How does a small protein grip a surface where greasy side chains sit among positive charges? This site on a bacterial Rrf2 family transcriptional regulator mixes tyrosines and aliphatic residues with lysines and an arginine, so a binder has to suit both kinds of chemistry.

The target sequence: MKLSTKTRYGTRIIIELALQLNKGAIQVSKISSSQKIPVKYLEQLLRTLKQAGLVKSVRGPKGGHLLVKNPEEIFLGEIVRLFEGQTDLVACVSSPETCEMAADCLVREAWYDATSVLYEKLDNISIADLIQSNGKYNPAACVSR

The starting design, a 63-residue minibinder: SSFIENLSPDDFDGLFRAIDIVEGAPPDEAYRMLRELRKKFPDDPEMKEIVDILEKSVDARAQ

Here is the predicted structure of the unmutated complex.
Amino acid sequence: MKLSTKTRYGTRIIIELALQLNKGAIQVSKISSSQKIPVKYLEQLLRTLKQAGLVKSVRGPKGGHLLVKNPEEIFLGEIVRLFEGQTDLVACVSSPETCEMAADCLVREAWYDATSVLYEKLDNISIADLIQSNGKYNPAACVSR
Amino acid sequence: SSFIENLSPDDFDGLFRAIDIVEGAPPDEAYRMLRELRKKFPDDPEMKEIVDILEKSVDARAQ
């Protein structure tokens, strides 16, 4: 399974806002430069994040974007579902009508089980877990792990 | 390739899909696609920016 660019970039936006949590609203230009996402693509992804209630906008000269929830309340699983939609390992798990063999498929239940384990894991990884300075997901290990 | 020929600058779903295809392609194919994107959108500064980012990504995995 390969996560889309929308999912990868959408996750970077949320991470940047979480890293900047106590610095007020964050401008699009700051997110764009820090996460290496061109502004027009970033604005498209922010619209989706705002419609989902994960991000809000503030107008004015000190305006920008903020997280609606604390990073400890935002999980990778919800971000993946937002951008991927129904993300099964194979389409026949969620859409059995897309496969002529779906009713007789001996492996379909195994794909369902594997997909469930994937989302169970993603639903237990918060954005706070990702940004902790001595957390297990910090690749720089800038504070000992 | 046909997905690049039919791509427009305001088709963001198509543009995101093109990025996915480039990043999944072998380096030689990826470089060819990036040249096609530059030719199709020569005066689009944001397309140039994303093509430059992708080229660096392809360079890293080609080594």

The binder meets the target mainly through its second and fourth helices. Each trial makes substitutions in the baseline, the best design so far. All structures and effects on binding are computer predictions, not measurements.

## Trial 1: L15->V + I19->M

In the binder's second helix, L15 rests on target Y41 and I19 on target T5. For this binder, the pair of substitutions is predicted to help binding greatly, and both enter the baseline.

V15 still meets Y41, while M19 spans target T5 and Y9. Binder D10 also gains a salt bridge to target K40. Methionine's longer reach may explain the gain, though neither substitution is tested alone.

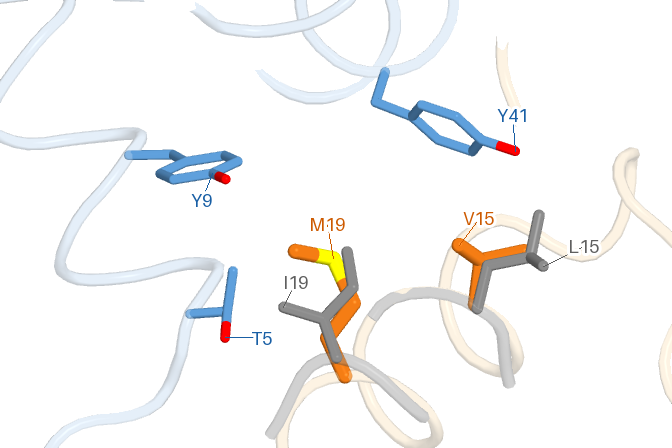
L15->V and I19->M beside target T5, Y9 and Y41, with old side chains gray, new ones orange and target residues blue. In every panel, a dashed line is a polar contact in that particular model; only those that persist from model to model count as bonds in the text.

## Trial 2: P9->W + I53->V

Binder P9, in a loop, grazes target K40 and Y41, and I53, in the fourth helix, leans on target P38. Predicted binding deteriorates sharply versus the baseline.

Neither new residue keeps a steady contact, and binder D10 loses its salt bridge. Valine may be too short, or tryptophan may unsettle the loop.

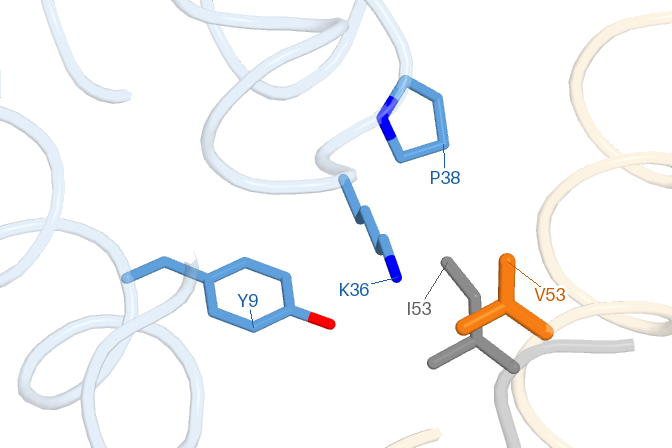
I53->V near target Y9, K36 and P38.

## Trial 3: D13->N

On the binder's second helix, D13 forms a salt bridge with target K6. With asparagine here, the binder is expected to hold the target less firmly.

N13 hydrogen-bonds to K6 instead. Since the amide is similar in size, the missing charge is the likely cost.

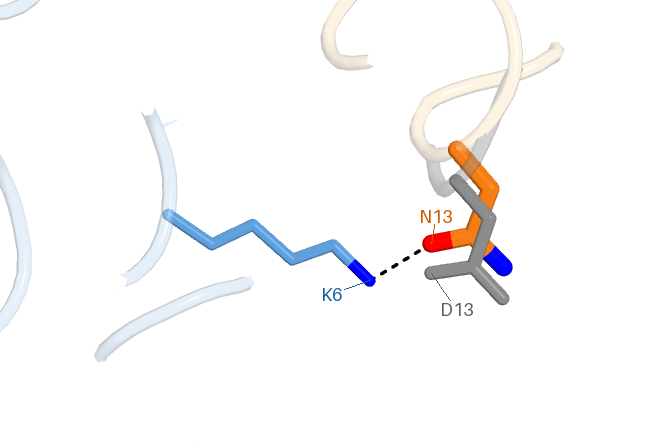
D13->N beside target K6.

## Trial 4: D13->E

The same partner of target K6 now becomes a longer acid. Modelled binding strength seems level with the baseline, which keeps D13.

E13 preserves the salt bridge, suggesting that charge matters more here than length.

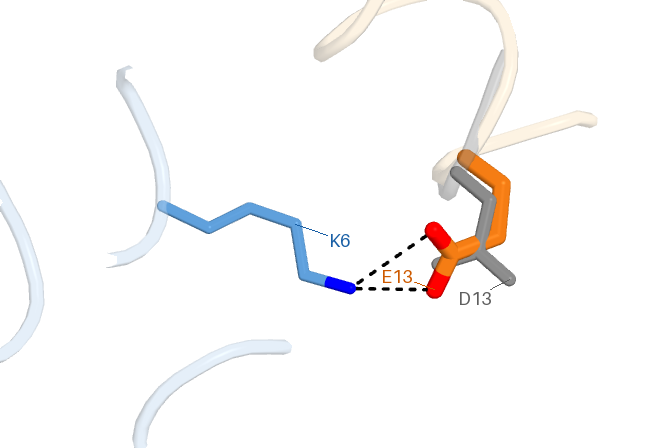
D13->E beside target K6.

## Trial 5: E49->Q

Binder E49, in the fourth helix, lies against target P38. For the glutamine variant, the predicted strength of binding grows, and Q49 joins the baseline.

Q49 touches the same proline, so the contacts do not explain the gain. A neutral amide may be easier to shield from water than a charged acid.

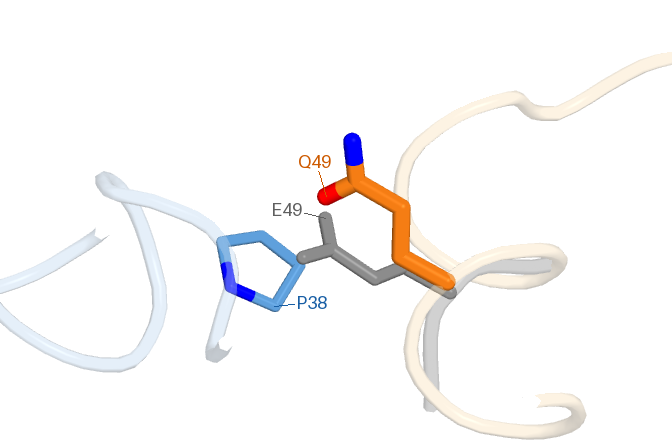
E49->Q beside target P38.

## Trial 6: F12->H + Q49->N

F12, in the binder's second helix, nestles against target K40, Y41 and Q44, while Q49 covers target P38. Together, these substitutions are predicted to hinder binding severely.

The variant cannot be placed reliably on the target, so there are no contacts to interpret, and either substitution could be responsible.

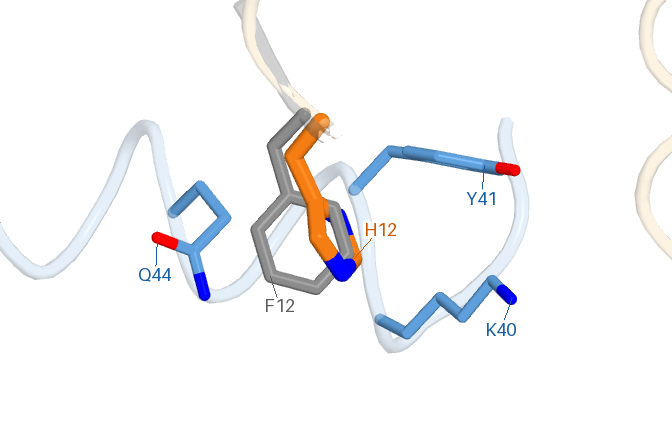
F12->H near target K40, Y41 and Q44, with the variant overlaid on the baseline's pose.

## Trial 7: F12->H + F16->W + E23->Q + I50->L

One turn along from binder F12, F16 contacts target T5, K6, I37, Y41 and L45. Binder E23 brushes target K2 and R8, and binder I50 sits on target P38 and Y41. Computed binding falls far below the baseline.

H12 and L50 keep their predecessors' partners. W16 adds target Y9 and a hydrogen bond to target Q44, and Q23 hydrogen-bonds to R8. Target K40 trades its salt bridge from binder D10 to D44. These contacts do not account for the loss, though burying a more polar histidine may contribute.

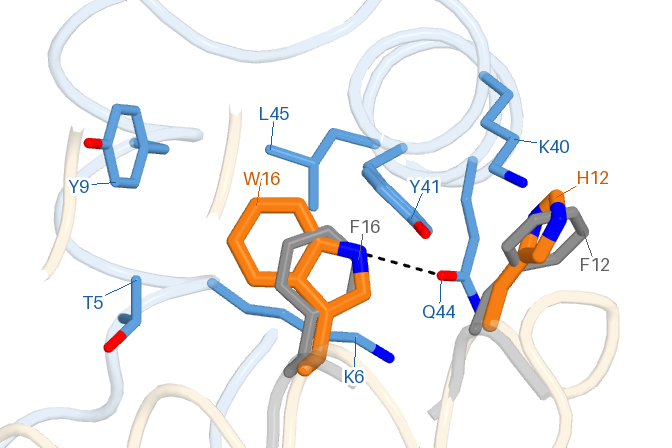
F16->W and F12->H among target T5, K6, Y9, K40, Y41, Q44 and L45.

## Trial 8: R17->Y + M33->L + E46->D + I53->E

Binder R17 and M33, in the second and third helices, have no steady target contact. On the fourth, E46 touches target P38 and K40, and I53 now touches target K36. With these substitutions, the binder is predicted to hold the target more firmly, and all four are carried forward.

Y17 and L33 stay off the interface, and E53 lies against K36. D46 keeps the old packing and adds a salt bridge to K40, a plausible but unproven source of the gain.

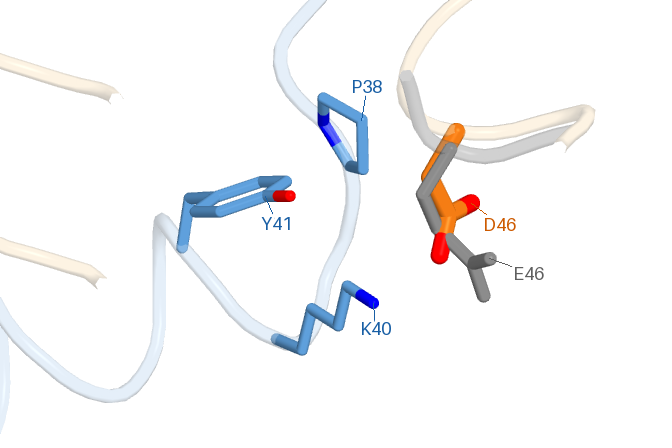
E46->D beside target P38, K40 and Y41.

## Trial 9: L33->M

Binder L33, which makes no lasting target contact, reverts to methionine. Predicted binding strength seems level with the baseline, so L33 stays.

M33 is equally uninvolved, suggesting that this position contributes little to the previous gain.

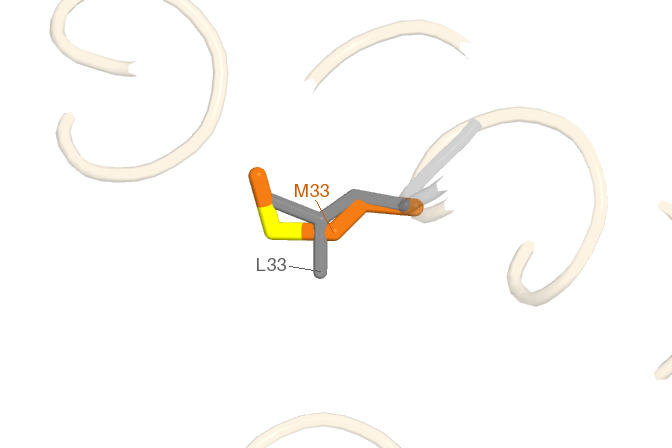
L33->M, with no target residue close enough to draw.

## Trial 10: E23->V + E53->D

E23, on the binder's second helix, skims target K2 and R8, while E53 rests on target K36. For this variant, the computed strength of binding shrinks greatly.

V23 remains marginal, D53 hardly reaches K36, and binder F16 loses target I37. Shortening residue 53 or removing an acid near positive charges could each be costly.

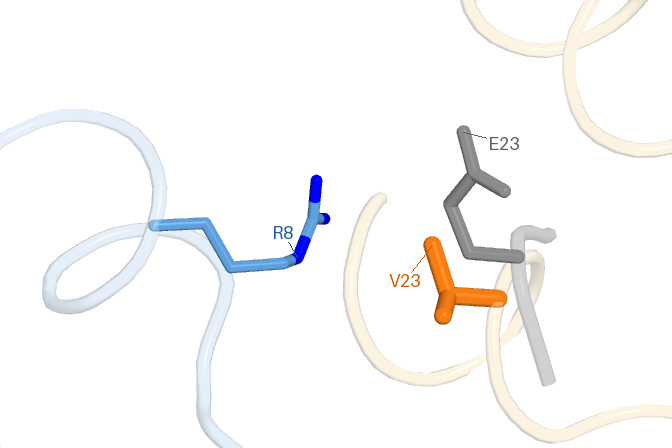
E23->V near target R8.

## Trial 11: F16->I

Binder F16 bridges two parts of the target, T5 and K6 on one side and I37, Y41 and L45 on the other. Isoleucine here is predicted to hinder binding badly.

I16 retains only T5 and K6, although binder F12 picks up K6 and L45. The smaller, branched side chain apparently cannot fill the ring's space.

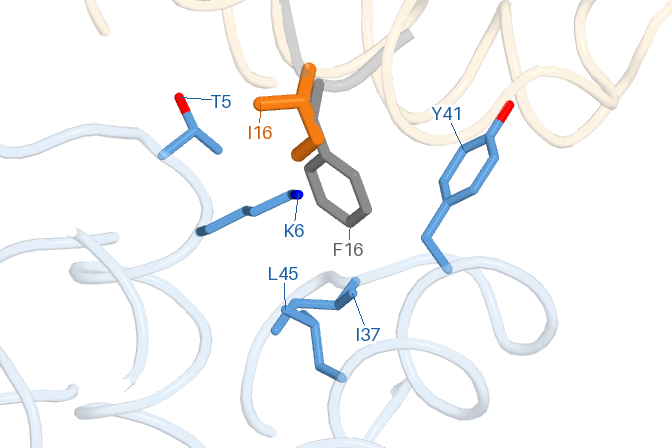
F16->I among target T5, K6, I37, Y41 and L45.

## Trial 12: S2->E + P9->A + E23->L + Q49->M

In the binder, first-helix S2 has no steady contact, P9's backbone hydrogen-bonds to target Y41, E23 grazes target K2 and R8, and Q49 meets target P38. Predicted binding holds steady, and the baseline stands.

E2 stays uninvolved, A9 keeps the backbone bond, and L23 touches only lightly. M49 spreads onto target K36 and I37, but the wider packing brings no net benefit in this combination.

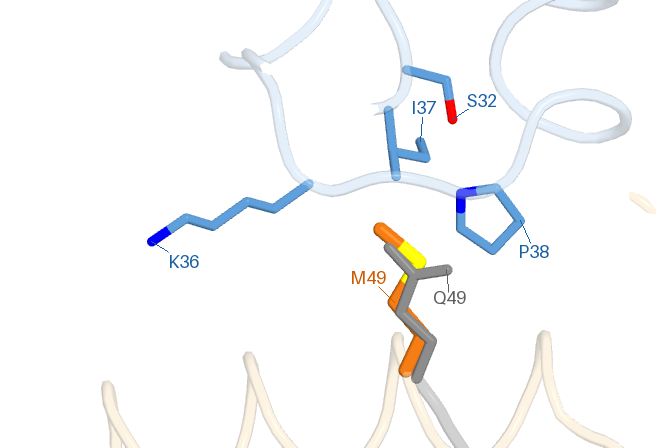
Q49->M near target S32, K36, I37 and P38.

## Trial 13: D20->H

D20, on the binder's second helix, sits against target S4 and hydrogen-bonds to both the backbone and side chain of target T5. With histidine, the binder is expected to hold the target far less firmly.

H20 lies against target K2 and bonds to T5 only through its own backbone. Binder F16 loses T5, while binder E23 gains bonds to target T5 and R8. A bulky ring probably cannot reproduce aspartate's compact hydrogen bonding.

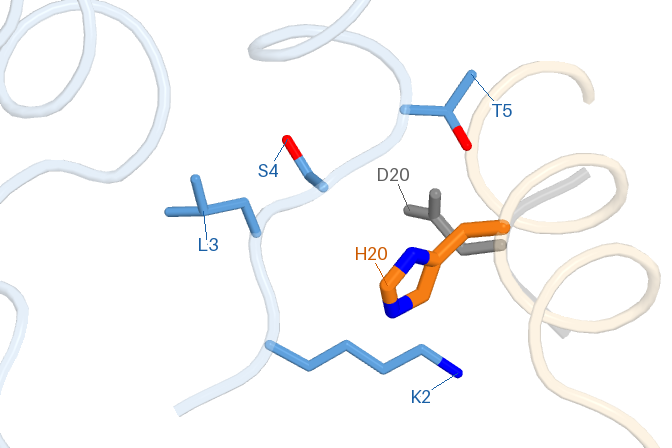
D20->H beside target K2, L3, S4 and T5.

## Trial 14: F16->Q + M19->L

Binder F16 fills the patch around target Y41 and L45, and binder M19 covers target T5 and Y9. Modelled binding strength seems far lower than for the baseline.

No dependable bound structure emerges. Losing the aromatic ring is a likely cause, given trial 11, but leucine may share the blame.

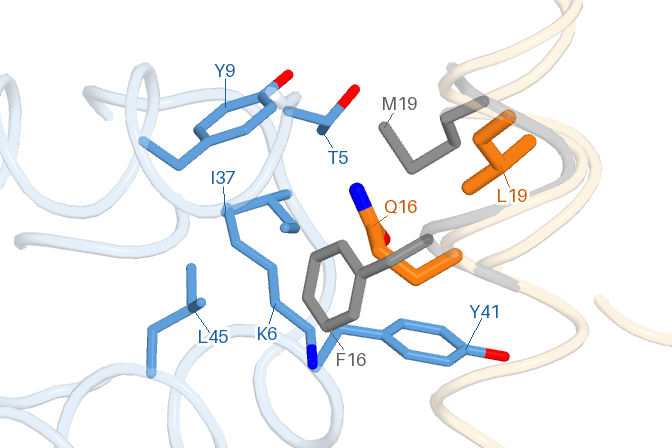
F16->Q and M19->L overlaid on the baseline's pose, near target T5, K6, Y9, I37, Y41 and L45.

## Trial 15: D46->L

Binder D46 contacts target P38 and forms a salt bridge with target K40. For the leucine variant, predicted binding strength shrinks sharply.

L46 touches both residues but cannot pair with the lysine's charge, which suggests that packing alone is insufficient here.

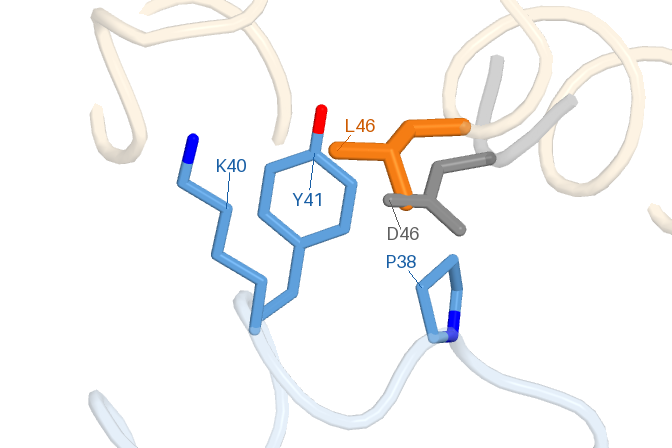
D46->L beside target P38, K40 and Y41.

## Trial 16: F12->H + I50->M

Binder F12 lies against target K40, Y41 and Q44, and binder I50 against target P38 and Y41. This pair of substitutions is predicted to hinder binding greatly.

Both new residues keep those partners, but the binder loses P9's hydrogen bond, D10's salt bridge and F16's contact with target I37, while gaining polar contacts elsewhere. Every variant carrying H12 fares much worse, which implicates histidine without isolating it.

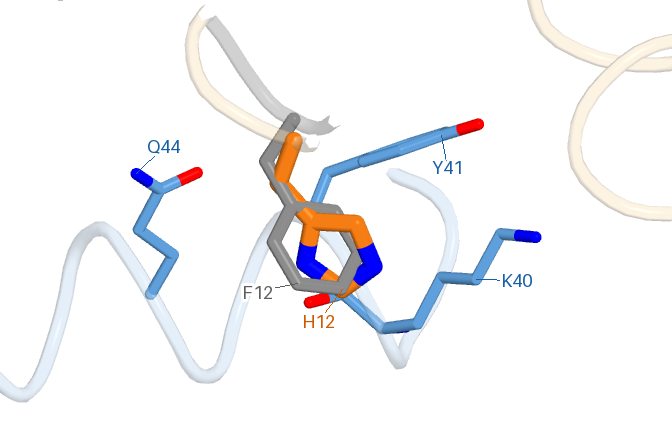
F12->H beside target K40, Y41 and Q44.

## Trial 17: D44->T

Binder D44, in a loop, only brushes target K40. Computed binding holds steady versus the baseline, which keeps D44.

T44 has no lasting contact. With binder D10 and D46 already paired to K40, another acid is probably dispensable.

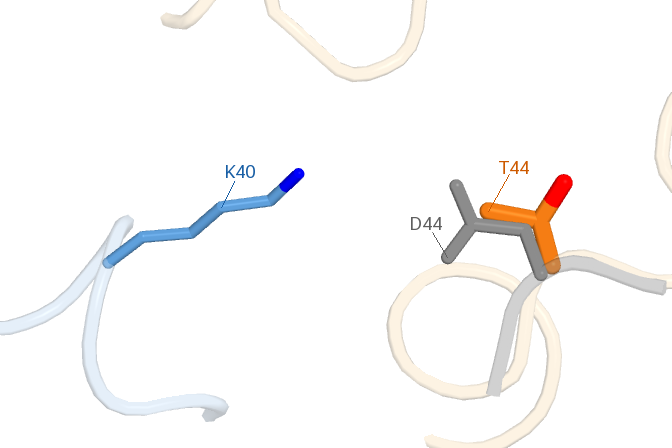
D44->T near target K40.

## What this target wants

The best design is the trial 8 variant, predicted to bind far better than the start, with a confidently modelled interface. It carries L15->V + R17->Y + I19->M + M33->L + E46->D + E49->Q + I53->E.

Its sequence: SSFIENLSPDDFDGVFYAMDIVEGAPPDEAYRLLRELRKKFPDDPDMKQIVDELEKSVDARAQ

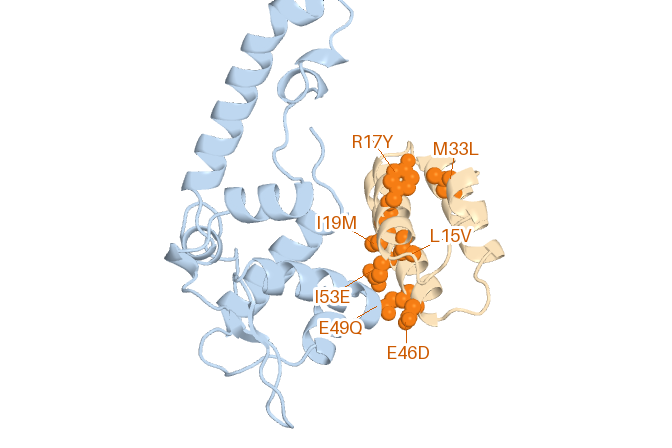
The final complex, with the target pale blue, the binder pale orange and side chains that differ from the start as orange spheres.

The predictions favor a nonpolar center, with binder F12 and F16 around target Y41, supported by binder V15, M19 and I50. Around it they favor well-placed acids: aspartate or glutamate at 13 for target K6, D20 for target T5, and D46, alongside D10, for target K40. Against target P38, neutral glutamine at 49 is preferred to glutamate, and residue 53 probably needs enough length to reach target K36.

Binder positions 33 and 44 tolerate the substitutions tried. The predictions argue against removing the ring at 16, giving up the acids at 13, 20 or 46, and, less certainly, placing histidine at 12.